# Designing a minibinder for a restriction endonuclease-like domain

The target is a protein containing a restriction endonuclease-like domain, and the binder is a helical minibinder of 94 residues.

Target sequence: MAATPEKKVKNKVVEVLKAHGVYYFFPATYGMGRSGVPDIICCYQGRFLAIECKAGAGKTTALQDRELDLIKKAGGVQMVVNEKTVGEVAVLLNVMKKTELSCK

Starting binder: ESILERVIKRAEKFIKEYSEKELEKKIEKLQKRLKKKHGDNIFTILELMAQVLATDEDKEFIEDIIEEMEDKIDEDLRKLGALLLAREKIIAAQ

Here is the predicted structure of the unmutated complex.
């Protein structure tokens, strides 16, 4: 079965996450729990990171926007990516590594 | 003089002019105006870069990233970067 365009974006993001050693998982609600939860939930360098994947001109829903705003207000990092912006995930992770919370 | 050096100098002027609360309002207003052209991802990246720069420990790393993105960082994004850096330096000094 061929992957959807959005799934292909998600797979590319996961490749970047693996390359950087990011802890991640895909929340599953099965119609229960919170609506609009981002596709990928991560912990990197002690920080919460959430990534929402979209294909092409696809846009976040109002429910997705609400969840992303709540994450940002809680101090988490969040990003919405498509085929053209997957590369920005690597830039984000490199900068996040420099904001590491542990003292040196 | 590099883009980053100009941004740092501009941030130092903003620190002298504005409180943290005033900077937050200016940042929010500017981001709303710029969202259509630039999207949100660059704002997130700039905010994290400002956090790094507030410590001065990794300036060269940030300079390298800015040089790679030079043609994508217009004058409005440079202003946003300076406002973000000013806010972060005020927070770090508290």
């Amino acid at each position: 079965m061929a992957a959807t365009p959005e799934k292909k974006v998600k797979n590319k993001v996961v490749e970047v996450l693996k390359a950087h050693g990011v802890y991640y998982f895909f929340p599953a609600t099965y119609g229960m729990g919170r609506s609009g939860v981002p596709d990928i939930i991560c912990c990197y360098q002690g920080r919460f990171l959430a990534i929402e994947c979209k294909a092409g001109a696809g846009k976040t829903t109002a429910l997705q926007d609400r969840e992303l705003d709540l994450i940002k207000k809680a101090g988490g990092v969040q990003m919405v990516v498509n085929e053209k912006t997957v590369g920005e995930v690597a830039v984000l992770l490199n900068v996040m590594k420099k904001t590491e919370l542990s003292c040196k | 003089e590099s883009i980053l050096e100009r941004v740092i100098k501009r941030a130092e002027k903003f620190i002298k002019e504005y409180s943290e609360k005033e900077l937050e309002k200016k940042i929010e207003k500017l981001q709303k105006r710029l969202k259509k052209k630039h999207g949100d991802n660059i704002f997130t990246i700039l905010e994290l870069m400002a956090q790094v720069l507030a410590t001065d420990e990794d300036k060269e790393f940030i300079e390298d990233i800015i040089e790679e993105m030079e043609d994508k960082i217009d004058e409005d994004l440079r202003k946003l970067g300076a406002l973000l850096l000013a806010r972060e330096k005020i927070i770090a000094a508290q």

The target's site combines strand residues (R47 and V77 to V81) with helical ones, including E88, V91, L92, V95 and K98. The binder initially meets it mainly through helix 3, with help from the following loop and helix 4.

All structures and outcomes here are computed predictions, not measurements. Each variant is built on and compared with the reference, the best design so far.

## 1. What do I45M and V52E do together?

They sharply reduce predicted binding. In helix 3, M45 keeps target V91 but trades M79 for E88. Position 52 stops packing on target K98, instead forming a salt bridge with R47 and a hydrogen bond to T99. Disturbed packing may outweigh these polar gains, though neither substitution is tested alone. The starting design remains the reference.

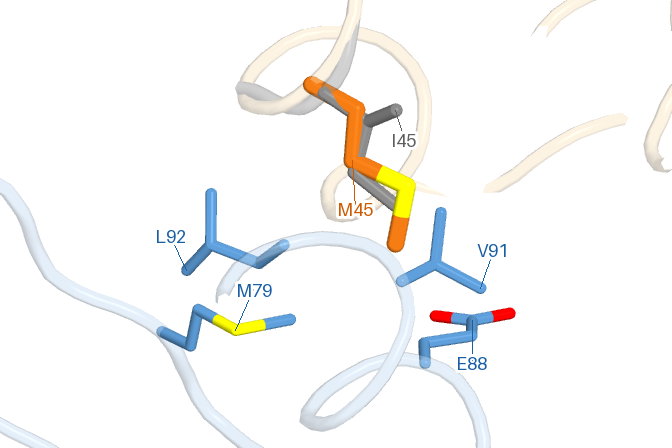
I45M near target M79, E88, V91 and L92, with the old side chain gray, the new one orange and target residues blue. Here and below, any dashes link polar atoms that lie close in one sampled model; only those that persist from model to model count as bonds in the text.

## 2. How do Q31E, T55E and E57K fare?

Predicted binding is improved, and all three are carried forward. None of the original residues holds a steady target contact. Now E31 in helix 2 grazes target K72, loop residue K57 grazes target K98, and E55 remains free. Such faint contacts do not explain the gain.

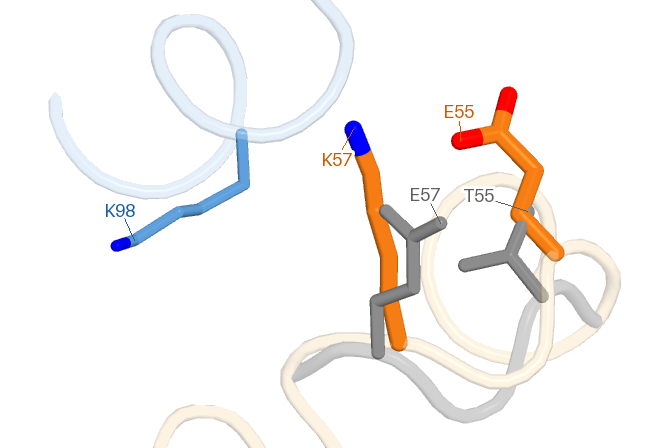
E57K and T55E, shown with target K98.

## 3. What is the effect of Q51E?

It is predicted to boost binding and joins the reference. In helix 3, a hydrogen bond to target R47 becomes a salt bridge. Glutamate is about the size of glutamine, so it probably adds charge attraction without demanding more room.

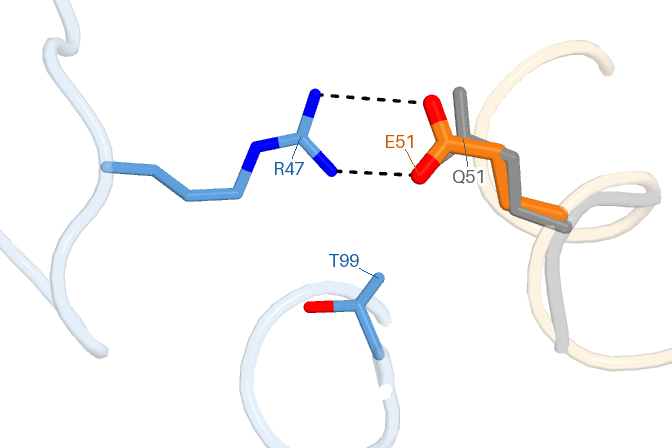
Q51E beside target R47 and T99.

## 4. What happens with L48I?

The variant ranks better and becomes the reference. Leucine in helix 3 packs on target V77 and L92, whereas isoleucine lies against V95 and M96 and, in later models, L92 too. Branching closer to the backbone may suit this hydrophobic stretch of target helix.

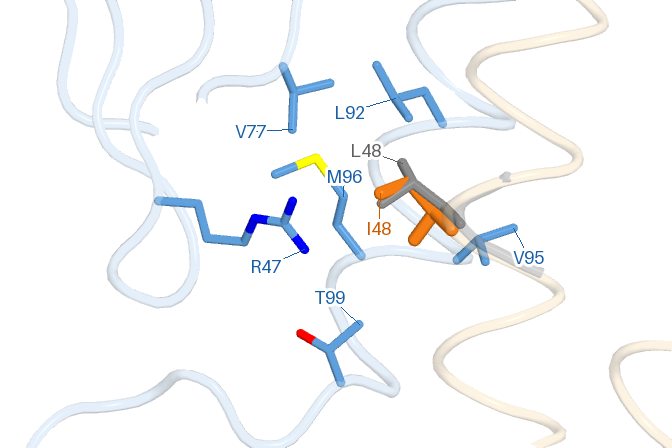
L48I among target V77, L92, V95 and M96.

## 5. What comes of pairing D40Q with T44S?

The pair is predicted to stabilize the complex, and both helix 3 substitutions are kept. D40 has no steady contact, while Q40 hydrogen-bonds to target Q78 and packs on V80. S44 preserves threonine's hydrogen bond to the target Q78 backbone, although positions 44 and 45 both lose packing on M79. The longer, neutral residue at 40 may help, but the two effects cannot be separated.

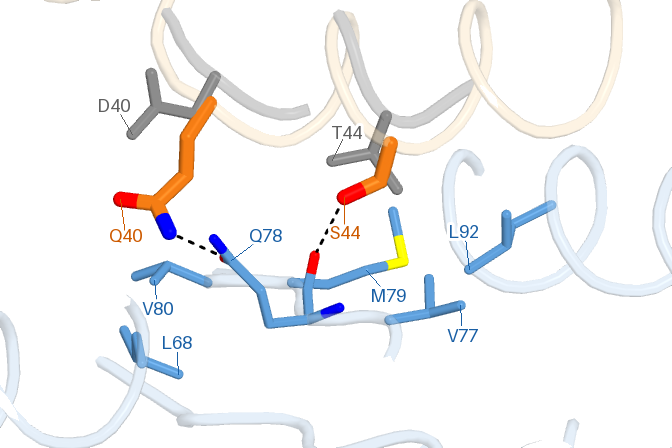
T44S and D40Q along target V77, Q78, M79 and V80.

## 6. Does E47D matter?

Predicted binding is essentially unchanged, so E47 stays. This helix 3 glutamate only brushes target R47 and K72, and the shorter aspartate holds no steady contact. Binder D58 gains a salt bridge to target K98, with no net benefit.

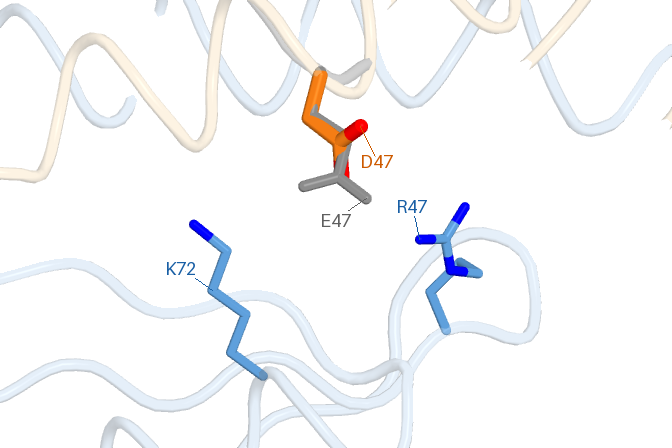
E47D with target R47 and K72.

## 7. What does E55A do?

It ranks about level, and the reference stands. Neither side chain at this helix 3 position engages the target steadily, suggesting that E55's charge contributes little to variant 2's gain.

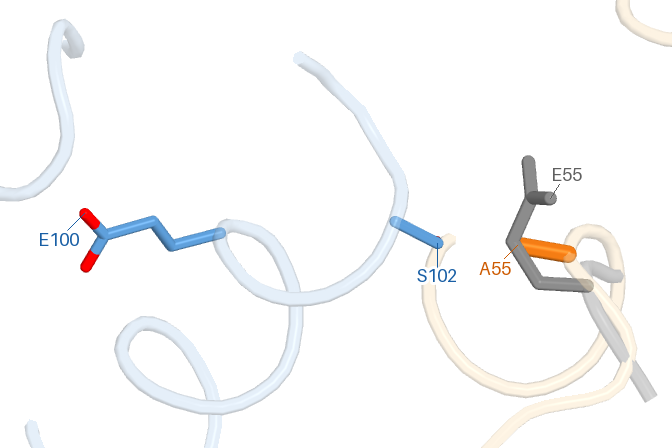
E55A with target E100 and S102.

## 8. How do S44Q, E47Y and K72Q combine?

The variant is predicted to bind much more weakly and is dropped. Q44 retains the backbone hydrogen bond and packs on target V77 and Q78, but binder Q40 loses its contacts and I48 leaves target L92. Binder Y47 and Q72 (helix 4) remain marginal. Extra bulk at 44 may push its neighbours away, though it is not tested alone.

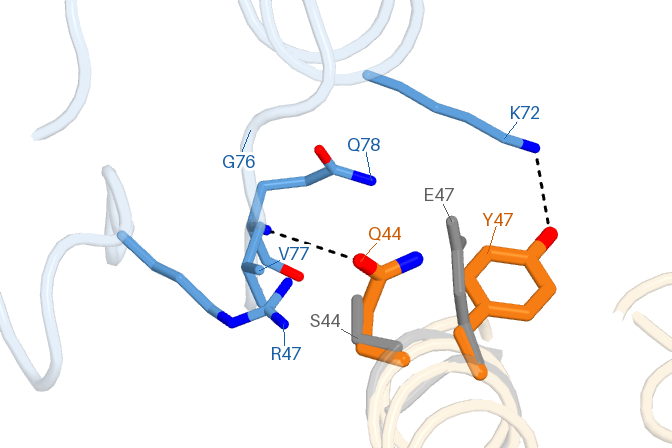
S44Q and E47Y near target K72, V77 and Q78.

## 9. What does Q40Y change?

Predicted binding stays about the same, and Q40 is retained. Tyrosine keeps the packing on target V80, adds L68, and hydrogen-bonds to D65 instead of Q78. Salt bridges also appear elsewhere, yet the extra contacts bring no advantage.

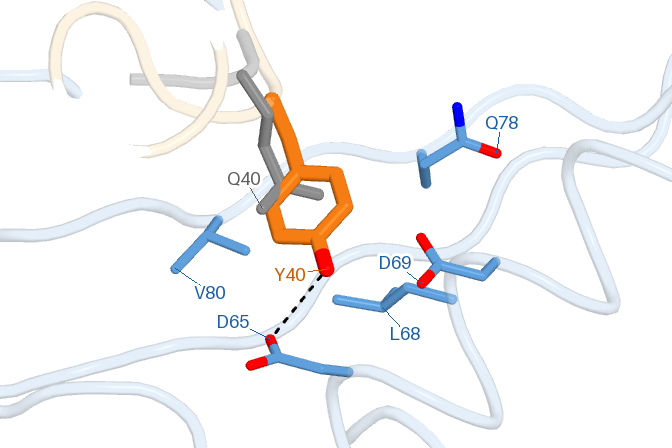
Q40Y among target D65, L68, Q78 and V80.

## 10. And Q40M?

This ranks alongside the reference and is not adopted. Methionine packs on target L68 and V80 without the hydrogen bond to Q78. That bond therefore seems replaceable, while V80 packing is common to glutamine, tyrosine and methionine.

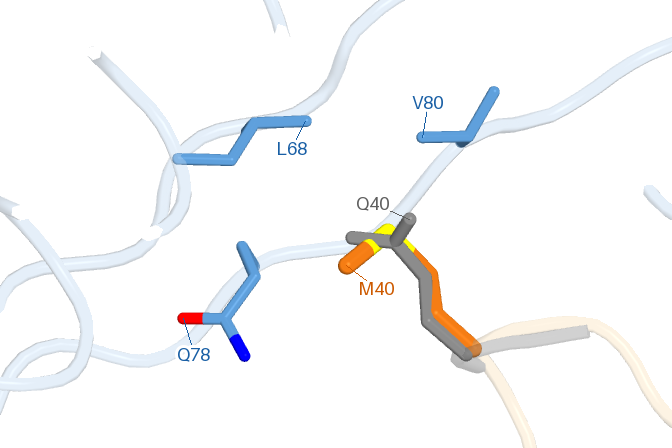
Q40M beside target L68, Q78 and V80.

## 11. How does F61Y compare?

Predicted binding is effectively unchanged, so F61 remains. In helix 4, phenylalanine packs on target N94, V95 and K98. Tyrosine keeps N94 and K98, and its ring apparently serves equally well.

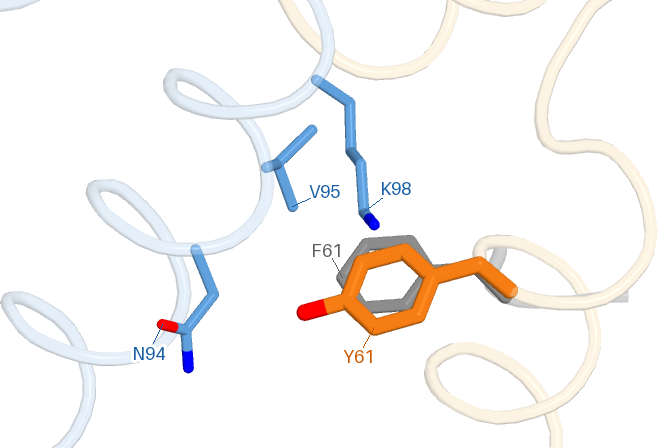
F61Y against target N94, V95 and K98.

## 12. What about F61M?

It is predicted to diminish binding and is set aside. Methionine packs only on target K98, giving up N94 and V95. A flexible chain probably covers this helix surface less well than a flat aromatic ring.

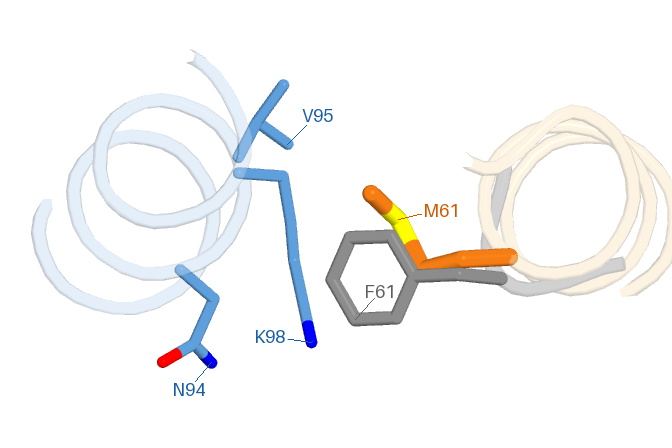
F61M with target N94, V95 and K98.

## 13. What follows from S44F, D58E and F61Q?

The combination ranks worse and is discarded. F44 packs on target K72, V77 and Q78 but cannot make serine's hydrogen bond, and binder Q40 disengages. E58 in the loop and Q61 lose steady contact, both leaving target K98. Any of these losses could contribute.

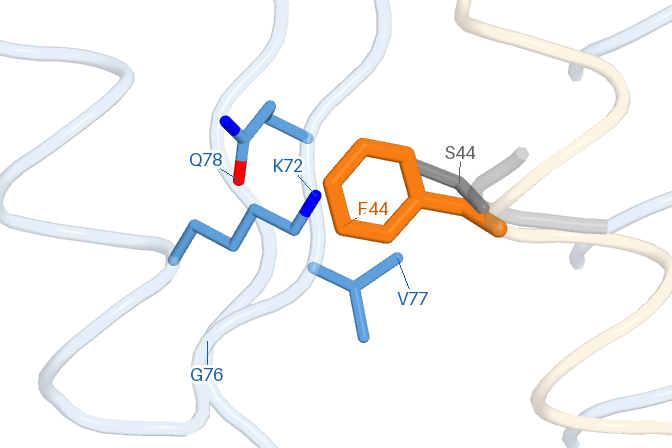
S44F near target K72, G76, V77 and Q78.

## 14. Does E55D make a difference?

Predicted binding holds level, and the reference is kept. Like threonine, glutamate and alanine here, aspartate finds no steady partner on the target, so its shorter reach seems immaterial.

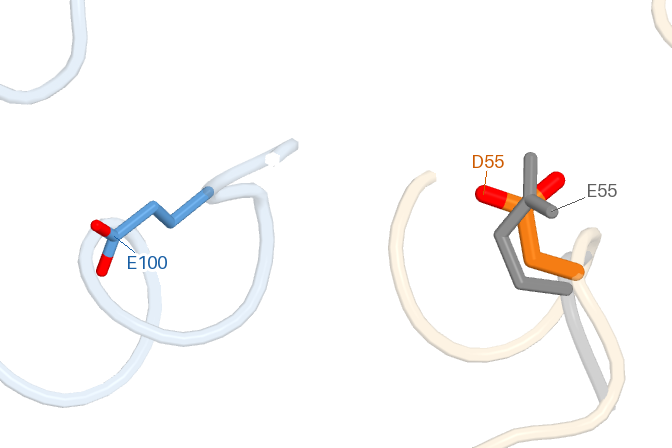
E55D with target E100.

## 15. How do S44Y and V52K perform?

They are predicted to destabilize the complex and are not kept. Y44 packs on target V77 and Q78 without the backbone hydrogen bond; binder Q40 disengages and I48 loses target L92. K52 exchanges packing on target K98 for a hydrogen bond to the M96 backbone. Crowding at 44 or a positive charge near K98 could be responsible.

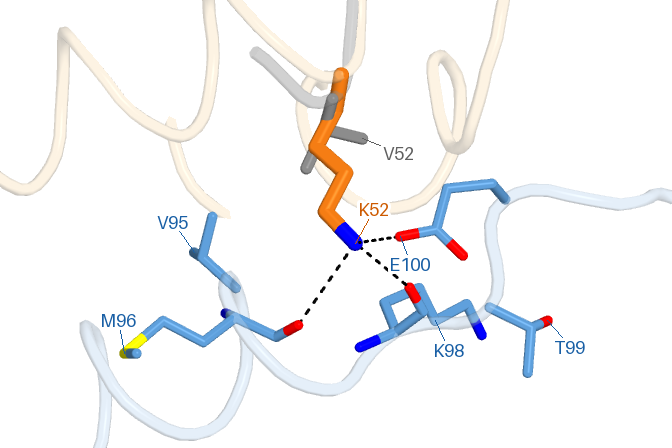
V52K near target V95, M96, K98 and T99.

## 16. What results from K35H, N41Q and I48F?

Predicted binding is greatly reduced, leaving the reference in place. H35 in helix 2 loses a faint contact with target D65. In helix 3, Q41 keeps target M79 and E88 and adds T85, but lacks asparagine's hydrogen bond to the V80 backbone. F48 adds target R47 and V77 to isoleucine's partners. Despite further new contacts elsewhere, the lost bond or an oversized ring may spoil the fit.

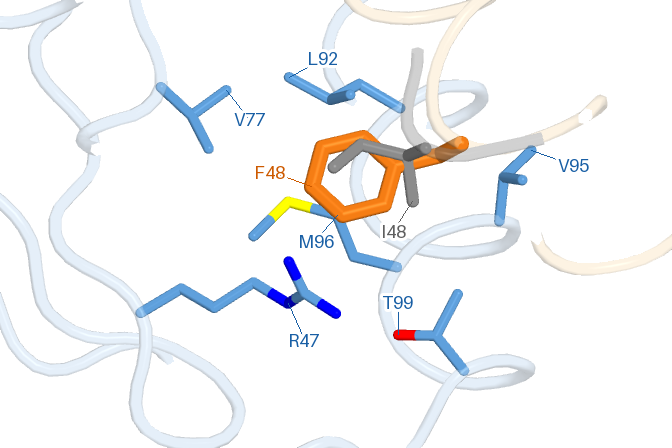
I48F among target R47, V77, L92, V95 and M96.

## 17. What does K35R do?

The ranking is about the same, so K35 stays. Arginine turns lysine's glancing contact with target D65 into a salt bridge. At the edge of the site, competition from water may leave such a pair worth little.

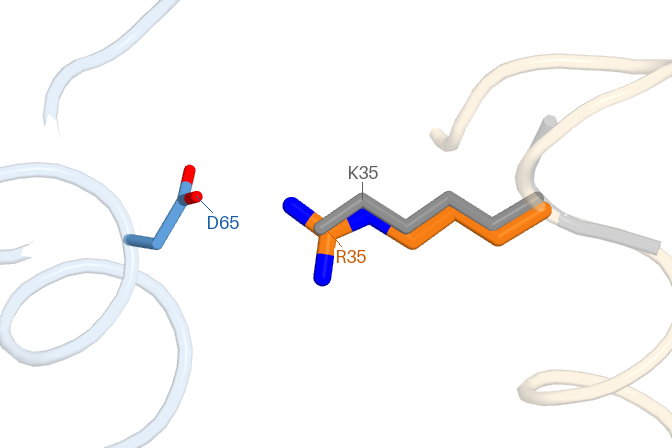
R35 replacing K35, beside target D65.

## 18. What is the effect of I65V?

Predicted binding is practically unchanged, and I65 is retained. Both helix 4 side chains only skim target V91 and V95, so removing a carbon probably costs little. A new salt bridge from binder K72 to target E88 brings no overall gain.

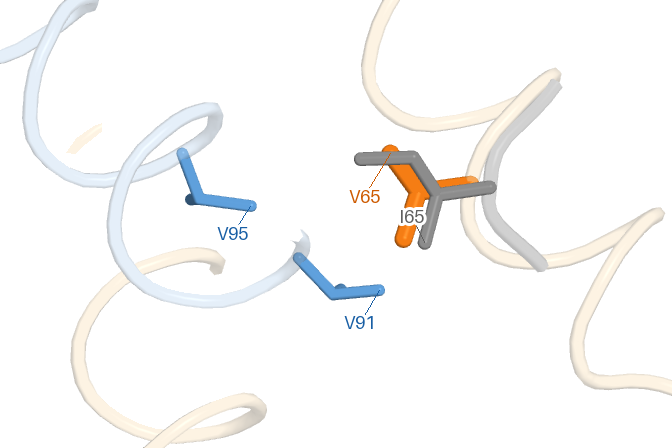
I65V near target V91 and V95.

## 19. How do I45Y, F61N and I62V fare together?

The variant ranks far worse and is dropped. Y45 keeps target V91 and L92 and hydrogen-bonds to the E88 backbone. In helix 4, however, N61 only grazes target K98 and V62 loses a faint contact with V95. Binder M49 and V52 also lose their packing. Removing the ring at 61 and enlarging 45 may both contribute.

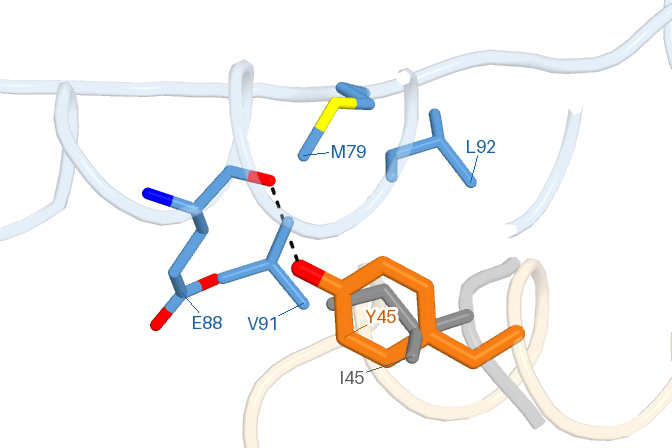
I45Y with target M79, E88, V91 and L92.

## The overall best design

Variant 5 is the best, and is predicted to bind far more tightly than the start, with a confidently modelled interface. It carries Q31E, D40Q, T44S, L48I, Q51E, T55E and E57K. In its final model, binder E31 forms a salt bridge with target K72.

Final binder: ESILERVIKRAEKFIKEYSEKELEKKIEKLEKRLKKKHGQNIFSILEIMAEVLAEDKDKEFIEDIIEEMEDKIDEDLRKLGALLLAREKIIAAQ

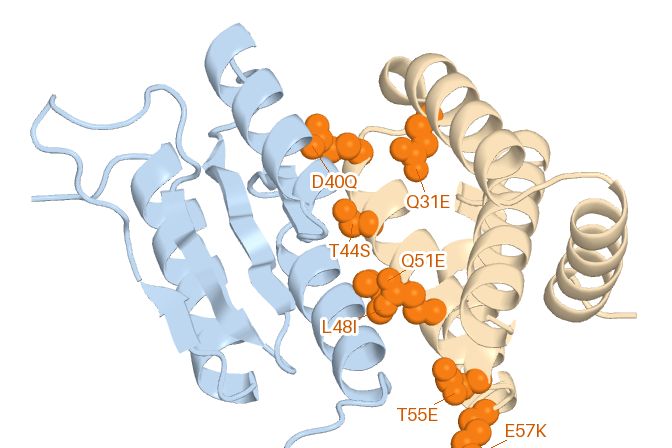
The whole final complex, with the target pale blue, the binder pale orange and side chains that differ from the start as orange spheres.

## What this target wants from a binder

The predictions favor aliphatic packing from binder I45, I48, M49 and V52 along target V91, L92, V95, M96 and K98, with an aromatic ring at binder 61 beside N94 and K98. They also favor glutamate at binder 51, opposite target R47.

Along the target strand, the favored arrangement has binder N41 and a small S44 hydrogen-bonding to the backbone of V80 and Q78. Binder 40 can be glutamine, tyrosine or methionine, each packing on target V80. Binder positions 35, 47, 55 and 65 tolerate the single substitutions tried, and extra peripheral salt bridges do not reliably help.

The predictions argue against losing the ring at 61. They also disfavor larger residues at 41, 44, 45 and 48 and charges at 52, though this evidence comes only from combined substitutions.